The binder covers a mixed patch on the target, where helices meet the loops between them. Greasy side chains lie next to acidic ones, with a few arginines close by. The target is the regulatory protein TetR from Leptonema illini, and TetR-type proteins are typically repressors that bind DNA. The binder is a nanobody, a single antibody domain that reaches the patch mainly with its second and third binding loops, CDR2 and CDR3. Every structure and every effect described here is computed by a prediction model; none has been tested in the laboratory.

Target sequence: MRHDTRARLIDITFDEIFTHGYQGASLSAILGKAGINKGSMYHFFQSKKEMAMAMMEERLQILVPDVEPPYLDNLFASLREMGRLDLSRGCPVANLIQEMSNVDEDFHRILHRIYGDARARFKSVFDAAIAAAEMPPTDTEKLATVAFMLLEGGILGAKIGRTSDNYALAIDAMERLVRGG

Starting binder sequence: QVQLVESGGGSVQAGGSLRLSCAASGNTISDYTIGWFRQGPGKEREGVASIIVRARFKYYTDSVKGRFTISQDNAKNTIYLQMNSLKPEDTAMYFCAGAEAKYFYYLFGGKYDYWGRGTQVTVSS

Co-folded model of the target and the binder:
Amino acid sequence: MRHDTRARLIDITFDEIFTHGYQGASLSAILGKAGINKGSMYHFFQSKKEMAMAMMEERLQILVPDVEPPYLDNLFASLREMGRLDLSRGCPVANLIQEMSNVDEDFHRILHRIYGDARARFKSVFDAAIAAAEMPPTDTEKLATVAFMLLEGGILGAKIGRTSDNYALAIDAMERLVRGG
Amino acid sequence: QVQLVESGGGSVQAGGSLRLSCAASGNTISDYTIGWFRQGPGKEREGVASIIVRARFKYYTDSVKGRFTISQDNAKNTIYLQMNSLKPEDTAMYFCAGAEAKYFYYLFGGKYDYWGRGTQVTVSS
């Protein structure tokens, strides 16, 4: 296996931020785990913030699955399988939004884009489902917005509840909204 | 521990298609995120596409989106990469790699601890 030092720094930065928050992630702990000193870090990044920016721009997204027809069945099957993943730390994007979005404009800009991309992917799935006659025409912008809120709320609920139960409830509610409306 | 073996590489003219296979043994491939990586001549290895297998969450880099498609055959414990509309710049050694499926929001990073030996893809103009 081959890892370059830059990629290793980004991966360690992600894990430290995901665990401790951006402000709680120690630069000295990140560098210690990477096995490099601050001087060597400067070959790649000028600061902890620059490492965090690279991590967010290059690695981080909120994933909405690419699905094939039947679109709705496959979307909800995929979203339910997400409940089997480790949700104990919540969603790293939502965690950073809550911590940094009103504190640092560069964080806000990147997180706003990631958030918007995820919502747009929900809209794309619903538009495809309409085109395939799986559901009647509707305001898919509004539907995607609420579906995304339910996804993130479910992940938050799993984080605080230390179980996937709240996530499963959120996905059930999302499916009823999408199919019943 | 999972062992991964790529196959399906070869030579093709620009515009052609190839299908790569990533066959797993020792463990169920559904327990992993499988990433496809490539390394072209004189270039660093780069991520191409990935899948969180159990959740069927797929990702593609912009350079391959719309041209490459991941699929899975759980009965054969195998992940496929269908590569259509191939271009000379797709020429590379292609690797599949596995990481434990812990996260669904982090692209191509994390601990890809299990690597195949690679399969060569050559696209001539």

Residue numbers simply count along each chain as shown, so the binder's differ from standard antibody numbering.

The target's greasy contacts include L63, M82, L85, L87, P92 and I155, with F14 and F18 on a nearby helix. Its acidic residues include D4, D11, D66, E81 and D86. In the starting model, the binder's CDR2 places R54 against E81, F57 against L63, P65, S78 and M82, and Y59 against Q61 and L63. From CDR3, F104 reaches M82, L85, L87 and I155, while Y103, Y105 and Y106 spread over the helices and the loop around G90. The binder's framework residue E44 sits close to D4, a pairing of like charges.

## Step 1: G109E

The substitution is in CDR3 of the binder. G109 has no side chain to offer and only grazes the target's D11 and R59. Compared with the starting design, the new sequence is expected to be a stronger binder, so it becomes the parent sequence. E109 still makes only slight contact with D11, and two acids side by side should repel, so the contacts do not explain the gain. Nearby, the binder's F108 now rests on D11, F14 and M55, while Y103 loses F18 and its hydrogen bond to R89.

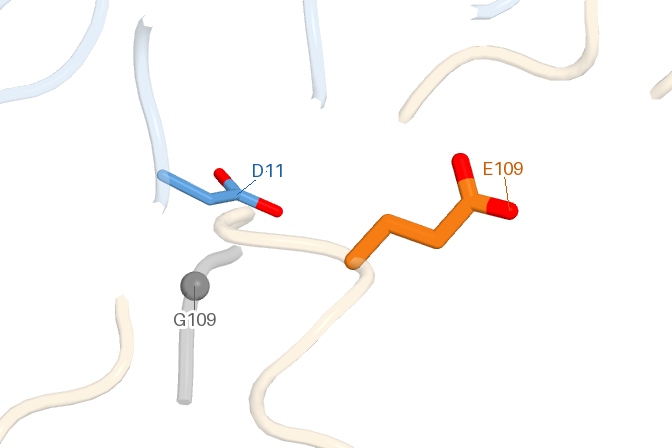
Close-up of G109E with the target's D11, the old binder laid onto the new pose; old side chain gray, new one orange, target residues blue. Dashes in these pictures mark polar contacts in a single prediction; the description keeps to bonds found in a majority of the models.

## Step 2: F108L

F108, next along CDR3, lies against the target's D11, F14, M55 and R59. The substitution swaps its aromatic ring for a smaller, branched greasy chain. It is predicted to be harmless, with binding about level, and the parent sequence stays as it is. L108 keeps D11, F14 and R59 but gives up M55. The binder's Y106 picks up F14, while Y59 loses L63 and F104 loses M82. Leucine is probably greasy enough to keep most of what the ring does here.

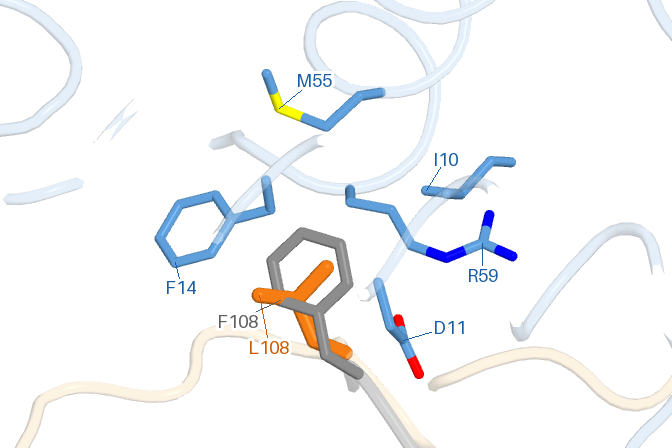
Close-up of F108L with the target's I10, D11, F14, M55 and R59.

## Step 3: Y106I

Y106 in CDR3 now touches the target's L63. Isoleucine removes both the ring and the hydroxyl group. Predicted binding is essentially unchanged, and the parent sequence is kept. I106 holds the same contact with L63, and the binder's F104 gains L63 while losing M82. Since L63 is itself greasy, a greasy aliphatic side chain is a plausible stand-in for tyrosine.

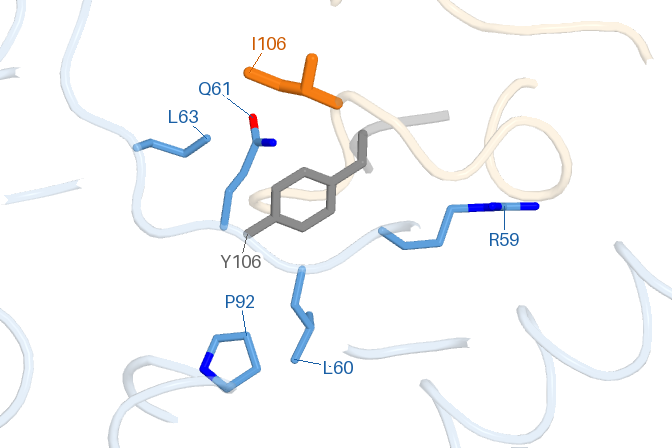
Close-up of Y106I with the target's R59, L60, Q61, L63 and P92.

## Step 4: I52F

I52, at the start of CDR2, rests on the target's L85. Phenylalanine is also greasy, but larger. The substitution is predicted to diminish binding, so it is not carried forward. F52 keeps L85, yet the binder's F104 loses both L85 and M82, gaining only L63 in exchange; Y103 gains F18. The extra bulk probably crowds F104 out of part of its greasy site.

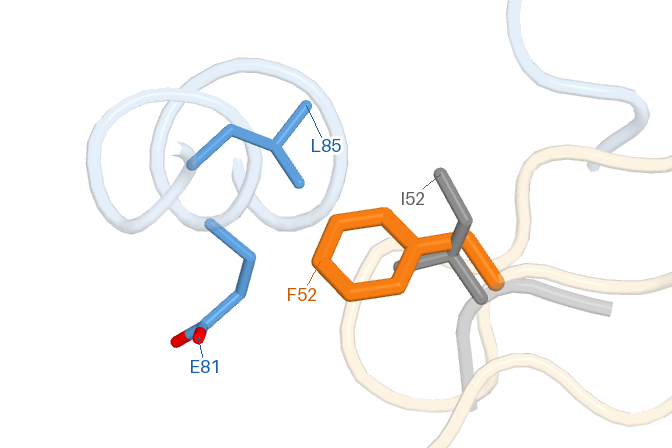
Close-up of I52F with the target's E81 and L85.

## Step 5: A55G

A55 in CDR2 makes a small contact with the target's E81. Glycine removes its methyl group. The model expects no real change in binding, and the parent sequence stands. The backbone of G55 now hydrogen-bonds to S78. The binder's K58 forms a salt bridge with D66, and the side chain of Y59 bonds to the backbone of E58, though Y59 loses L63. These gains and losses may roughly cancel.

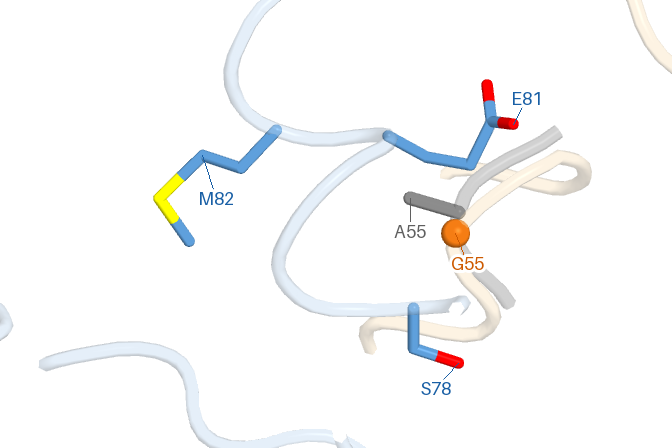
Close-up of A55G with the target's S78, E81 and M82.

## Step 6: F57L and L107N

Two substitutions arrive together. F57 in CDR2 covers the target's L63, P65, S78 and M82. L107 in CDR3 has only a slight contact with R59. The pair is predicted to boost binding, and both changes enter the parent sequence. L57 keeps L63, P65 and M82 and adds V64, while N107 has no steady contact. The whole pose shifts: the binder's R56 now pairs backbone to backbone with D66, K58 also meets D66, A55 reaches M82, and F108 leaves D11, F14 and M55. Leucine suits this greasy strip, but the two changes were never separated, so neither can claim the gain.

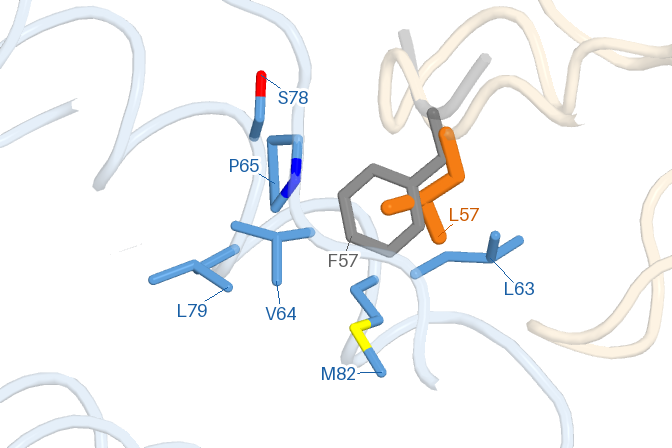
Close-up of F57L with the target's L63, V64, P65, S78, L79 and M82.

## Step 7: R56G

R56 in CDR2 holds the target's D66 through a backbone-to-backbone hydrogen bond. Glycine has a backbone too, but no side chain, and it is more flexible. The variant is predicted to bind more weakly, and the parent sequence remains. G56 has no steady contact, and the pose moves. Contacts from the binder's A55 to M82, L57 to V64 and K58 to D66 also go. Losing the backbone pairing at D66 is the likely cost.

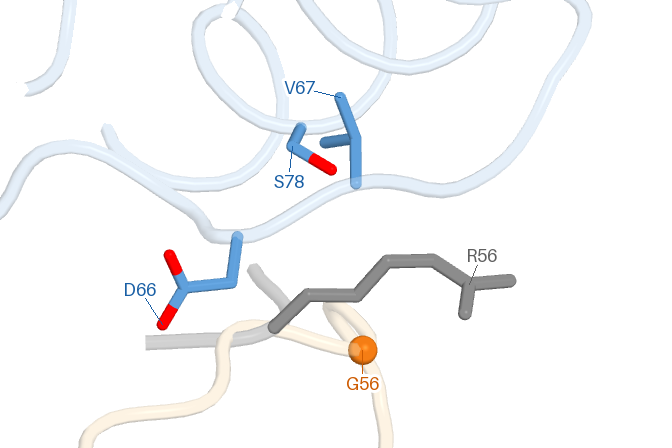
Close-up of R56G with the target's D66, V67 and S78.

## Step 8: R56G and A99G

R56G returns, now with A99G near the start of CDR3. R56 pairs with the target's D66 as before; A99 touches nothing steadily. Together they are predicted to be strongly harmful, and neither is kept. The D66 pairing is lost again, along with the same three neighboring contacts, and the binder's R54 now sits near R84, a like charge. The drop is larger than for R56G alone, which suggests that A99G adds harm. Its contacts do not show how, though a more flexible CDR3 is one possibility.

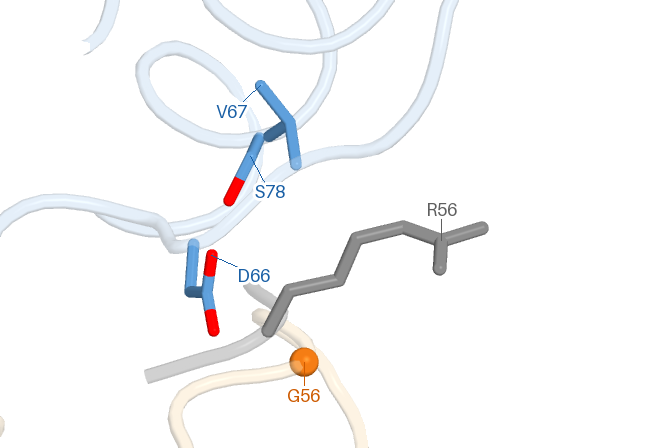
Close-up of R56G, here paired with A99G, with the target's D66, V67 and S78.

## Step 9: R56K and Y105V

R56 again pairs with the target's D66 through its backbone. Y105 in CDR3 lies on F14 and F18 and hydrogen-bonds to R89. Lysine keeps the positive charge at 56, while valine removes the ring and hydroxyl at 105. The double variant is expected to be a weaker binder, so the parent sequence holds. K56 only brushes P65, D66 and S78, and V105 touches nothing steadily. The binder's F104 also loses G90 and C91. Valine is probably too small, and lacks the polar group, to replace tyrosine, but the share owed to each change is unknown.

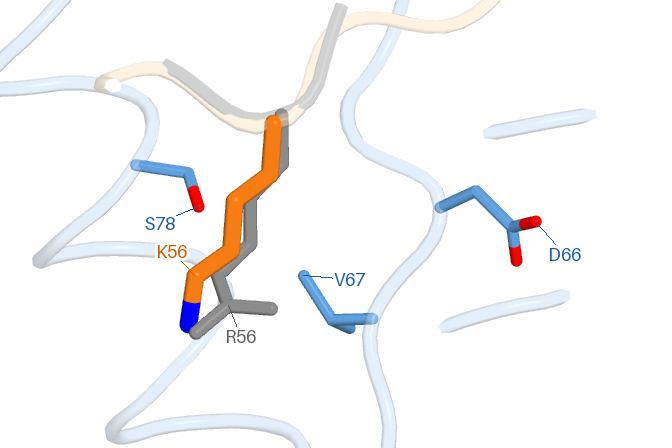
Close-up of R56K with the target's D66, V67 and S78.

## Step 10: Y59R and F104R

Y59 in CDR2 rests on the target's Q61 and bonds to the backbone of E58. F104 in CDR3 is the most buried-looking contact, meeting M82, L85, L87, G90, C91, P92 and I155. Both become arginine. Predicted binding falls sharply, and both substitutions are dropped. R59 keeps only a trace of Q61, and R104 only a trace of D86. The binder's R56 gains a salt bridge with E68, which does not make up the loss. A charged side chain is a poor match for the greasy site F104 occupied, though Y59R may contribute.

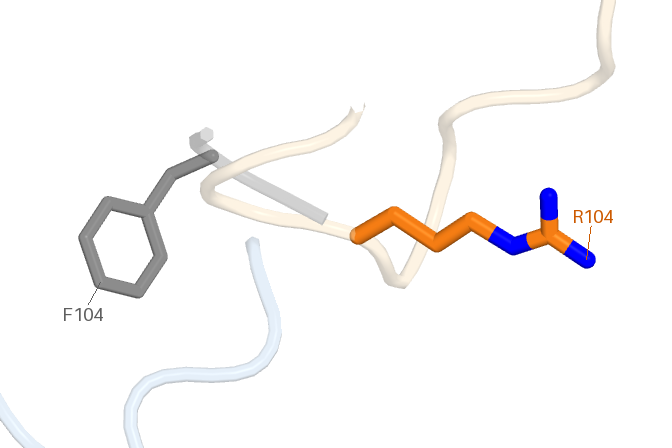
Close-up of F104R, the old binder laid onto the new pose, with no target residue near enough to be drawn.

## Step 11: A101I and K102M

These CDR3 neighbors differ in role. A101 grazes the target's L85, while K102 pairs backbone to backbone with D86. Both become larger or greasier residues. The pair is predicted to be severely harmful and is not adopted. M102 now lies on L85, but I101 has no steady contact. The pose shifts, and the binder loses R56's backbone pairing with D66, K58's salt bridge there and Y59's bond to E58. The lost backbone pairings probably outweigh the new greasy contact.

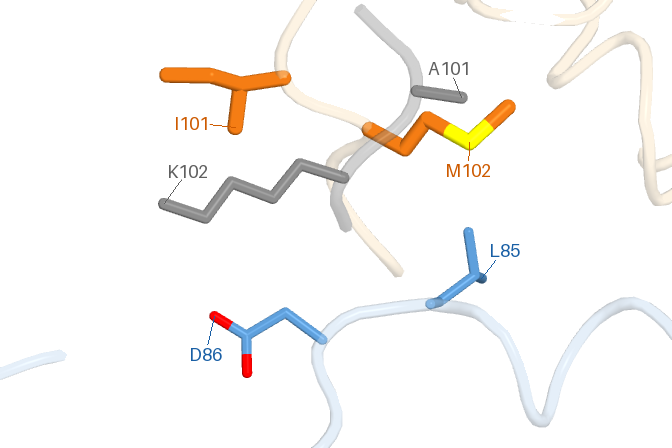
Close-up of A101I and K102M with the target's L85 and D86.

## Step 12: R56Y and E109L

R56 pairs with the target's D66 as before, and E109 sits against D11, acid beside acid. Tyrosine replaces the first and leucine the second, removing that like-charge pair. Even so, the variant is predicted to bind more weakly, and the parent sequence stays. Y56 makes only slight contact with P65, D66 and S78, while L109 covers D11 and R59. The binder's Y103 gains a hydrogen bond to R89. The lost pairing at D66 is again a likely factor, but E109L cannot be judged separately.

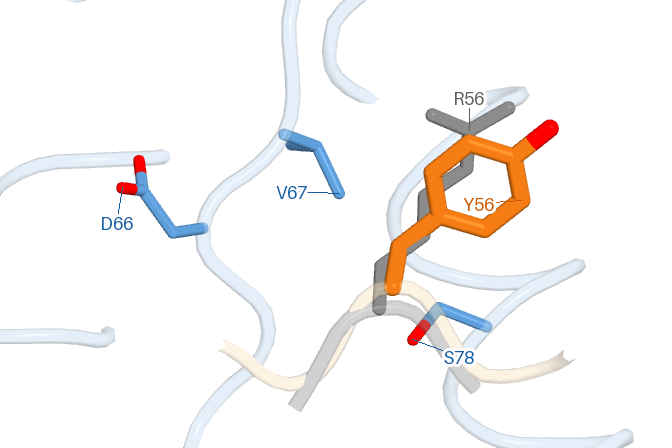
Close-up of R56Y with the target's D66, V67 and S78.

## Step 13: R54T and Y103W

R54 in CDR2 lies against the target's E81, and Y103 in CDR3 against D86. Threonine is shorter and uncharged; tryptophan is larger. Together they are predicted to weaken binding by a wide margin, so neither is carried forward. T54 has only a slight contact with E81, and W103 only a slight one with L85. The pose shifts, and the binder's R56 and K58 let go of D66, although F108 gains F14 and R59. Losing a positive charge beside E81 is a plausible part of the cause.

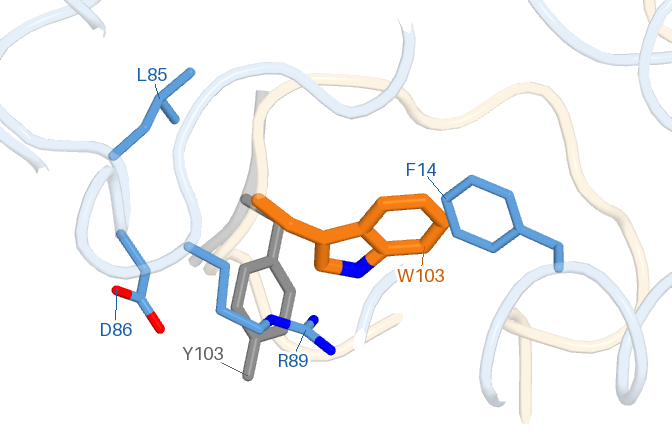
Close-up of Y103W with the target's F14, L85, D86 and R89.

## Step 14: F108W

In the current parent sequence, F108 has no steady contact with the target. Tryptophan offers a larger aromatic surface. The substitution is predicted to make no clear difference, and the parent sequence is unchanged. W108 does reach D11 and R59, and the binder's Y105 gains P92, but A55 loses M82. The added contact seems to be worth little here.

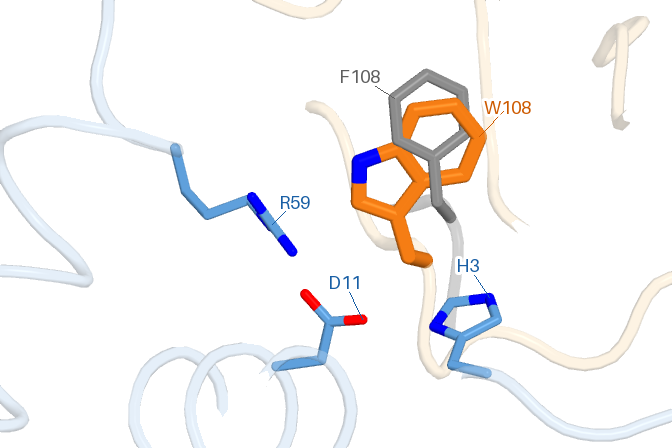
Close-up of F108W with the target's H3, D11 and R59.

## Step 15: A55M and K58R

A55 touches the target's E81 and M82, and K58 forms a salt bridge with D66. Methionine is much longer than alanine, while arginine keeps lysine's charge. The pair is predicted to be harmful, and the parent sequence is retained. M55 adds L85 to its contacts. R58 bonds to the backbone of D66, but the salt bridge is no longer seen. That loss may matter more than the added contacts, though the two changes are not separated.

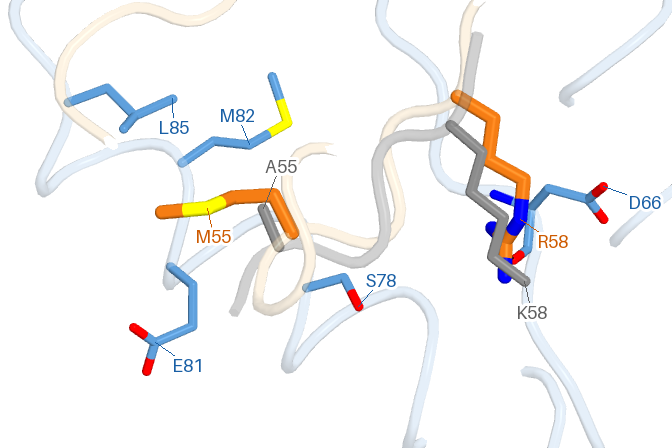
Close-up of A55M and K58R with the target's D66, S78, E81, M82 and L85.

## The design that stands

The best design is the parent sequence set at step 6, which carries G109E, F57L and L107N. It is predicted to bind far more tightly than the starting design, and its modelled interface is a confident one.

Final binder sequence: QVQLVESGGGSVQAGGSLRLSCAASGNTISDYTIGWFRQGPGKEREGVASIIVRARLKYYTDSVKGRFTISQDNAKNTIYLQMNSLKPEDTAMYFCAGAEAKYFYYNFEGKYDYWGRGTQVTVSS

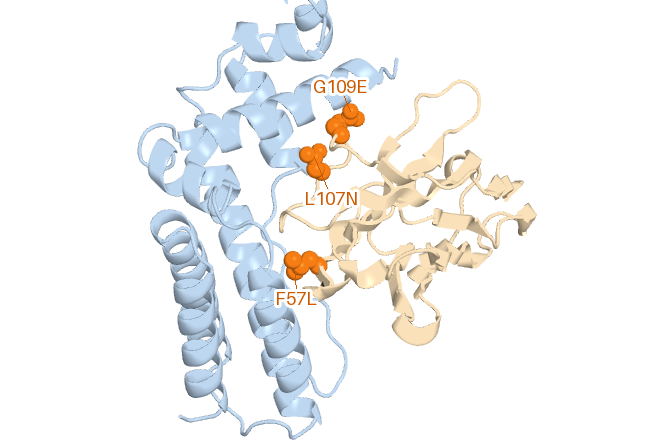
The whole final complex, target pale blue and binder pale orange, with the side chains that differ from the start as orange spheres.

## What this target wants from a binder

The predictions favor a greasy, aromatic residue at 104, set among M82, L85, L87, P92 and I155; arginine there coincides with a large loss, although Y59R came with it. They favor isoleucine over bulkier phenylalanine at 52, beside L85. Leucine at 57 suits the strip from L63 to M82, with its credit shared with L107N.

Around the acidic residues, they favor keeping R54 near E81 and K58 near D66, though both were changed only alongside other residues. R56 matters mainly through its backbone pairing with D66: glycine alone weakens predicted binding, and lysine and tyrosine did no better in pairs. Tyrosine at 105, which can meet F14, F18 and R89, looks worth keeping, with the same doubt.

Positions 106 and 108 appear tolerant, each judged in the parent sequence of its time, and so does a small residue at 55. Glutamate at 109 is favored over glycine for reasons the contacts leave open. What the predictions advise against is charge in the greasy site, extra bulk at 52, and changes at 99, 101 or 102 that may disturb how CDR3 sits.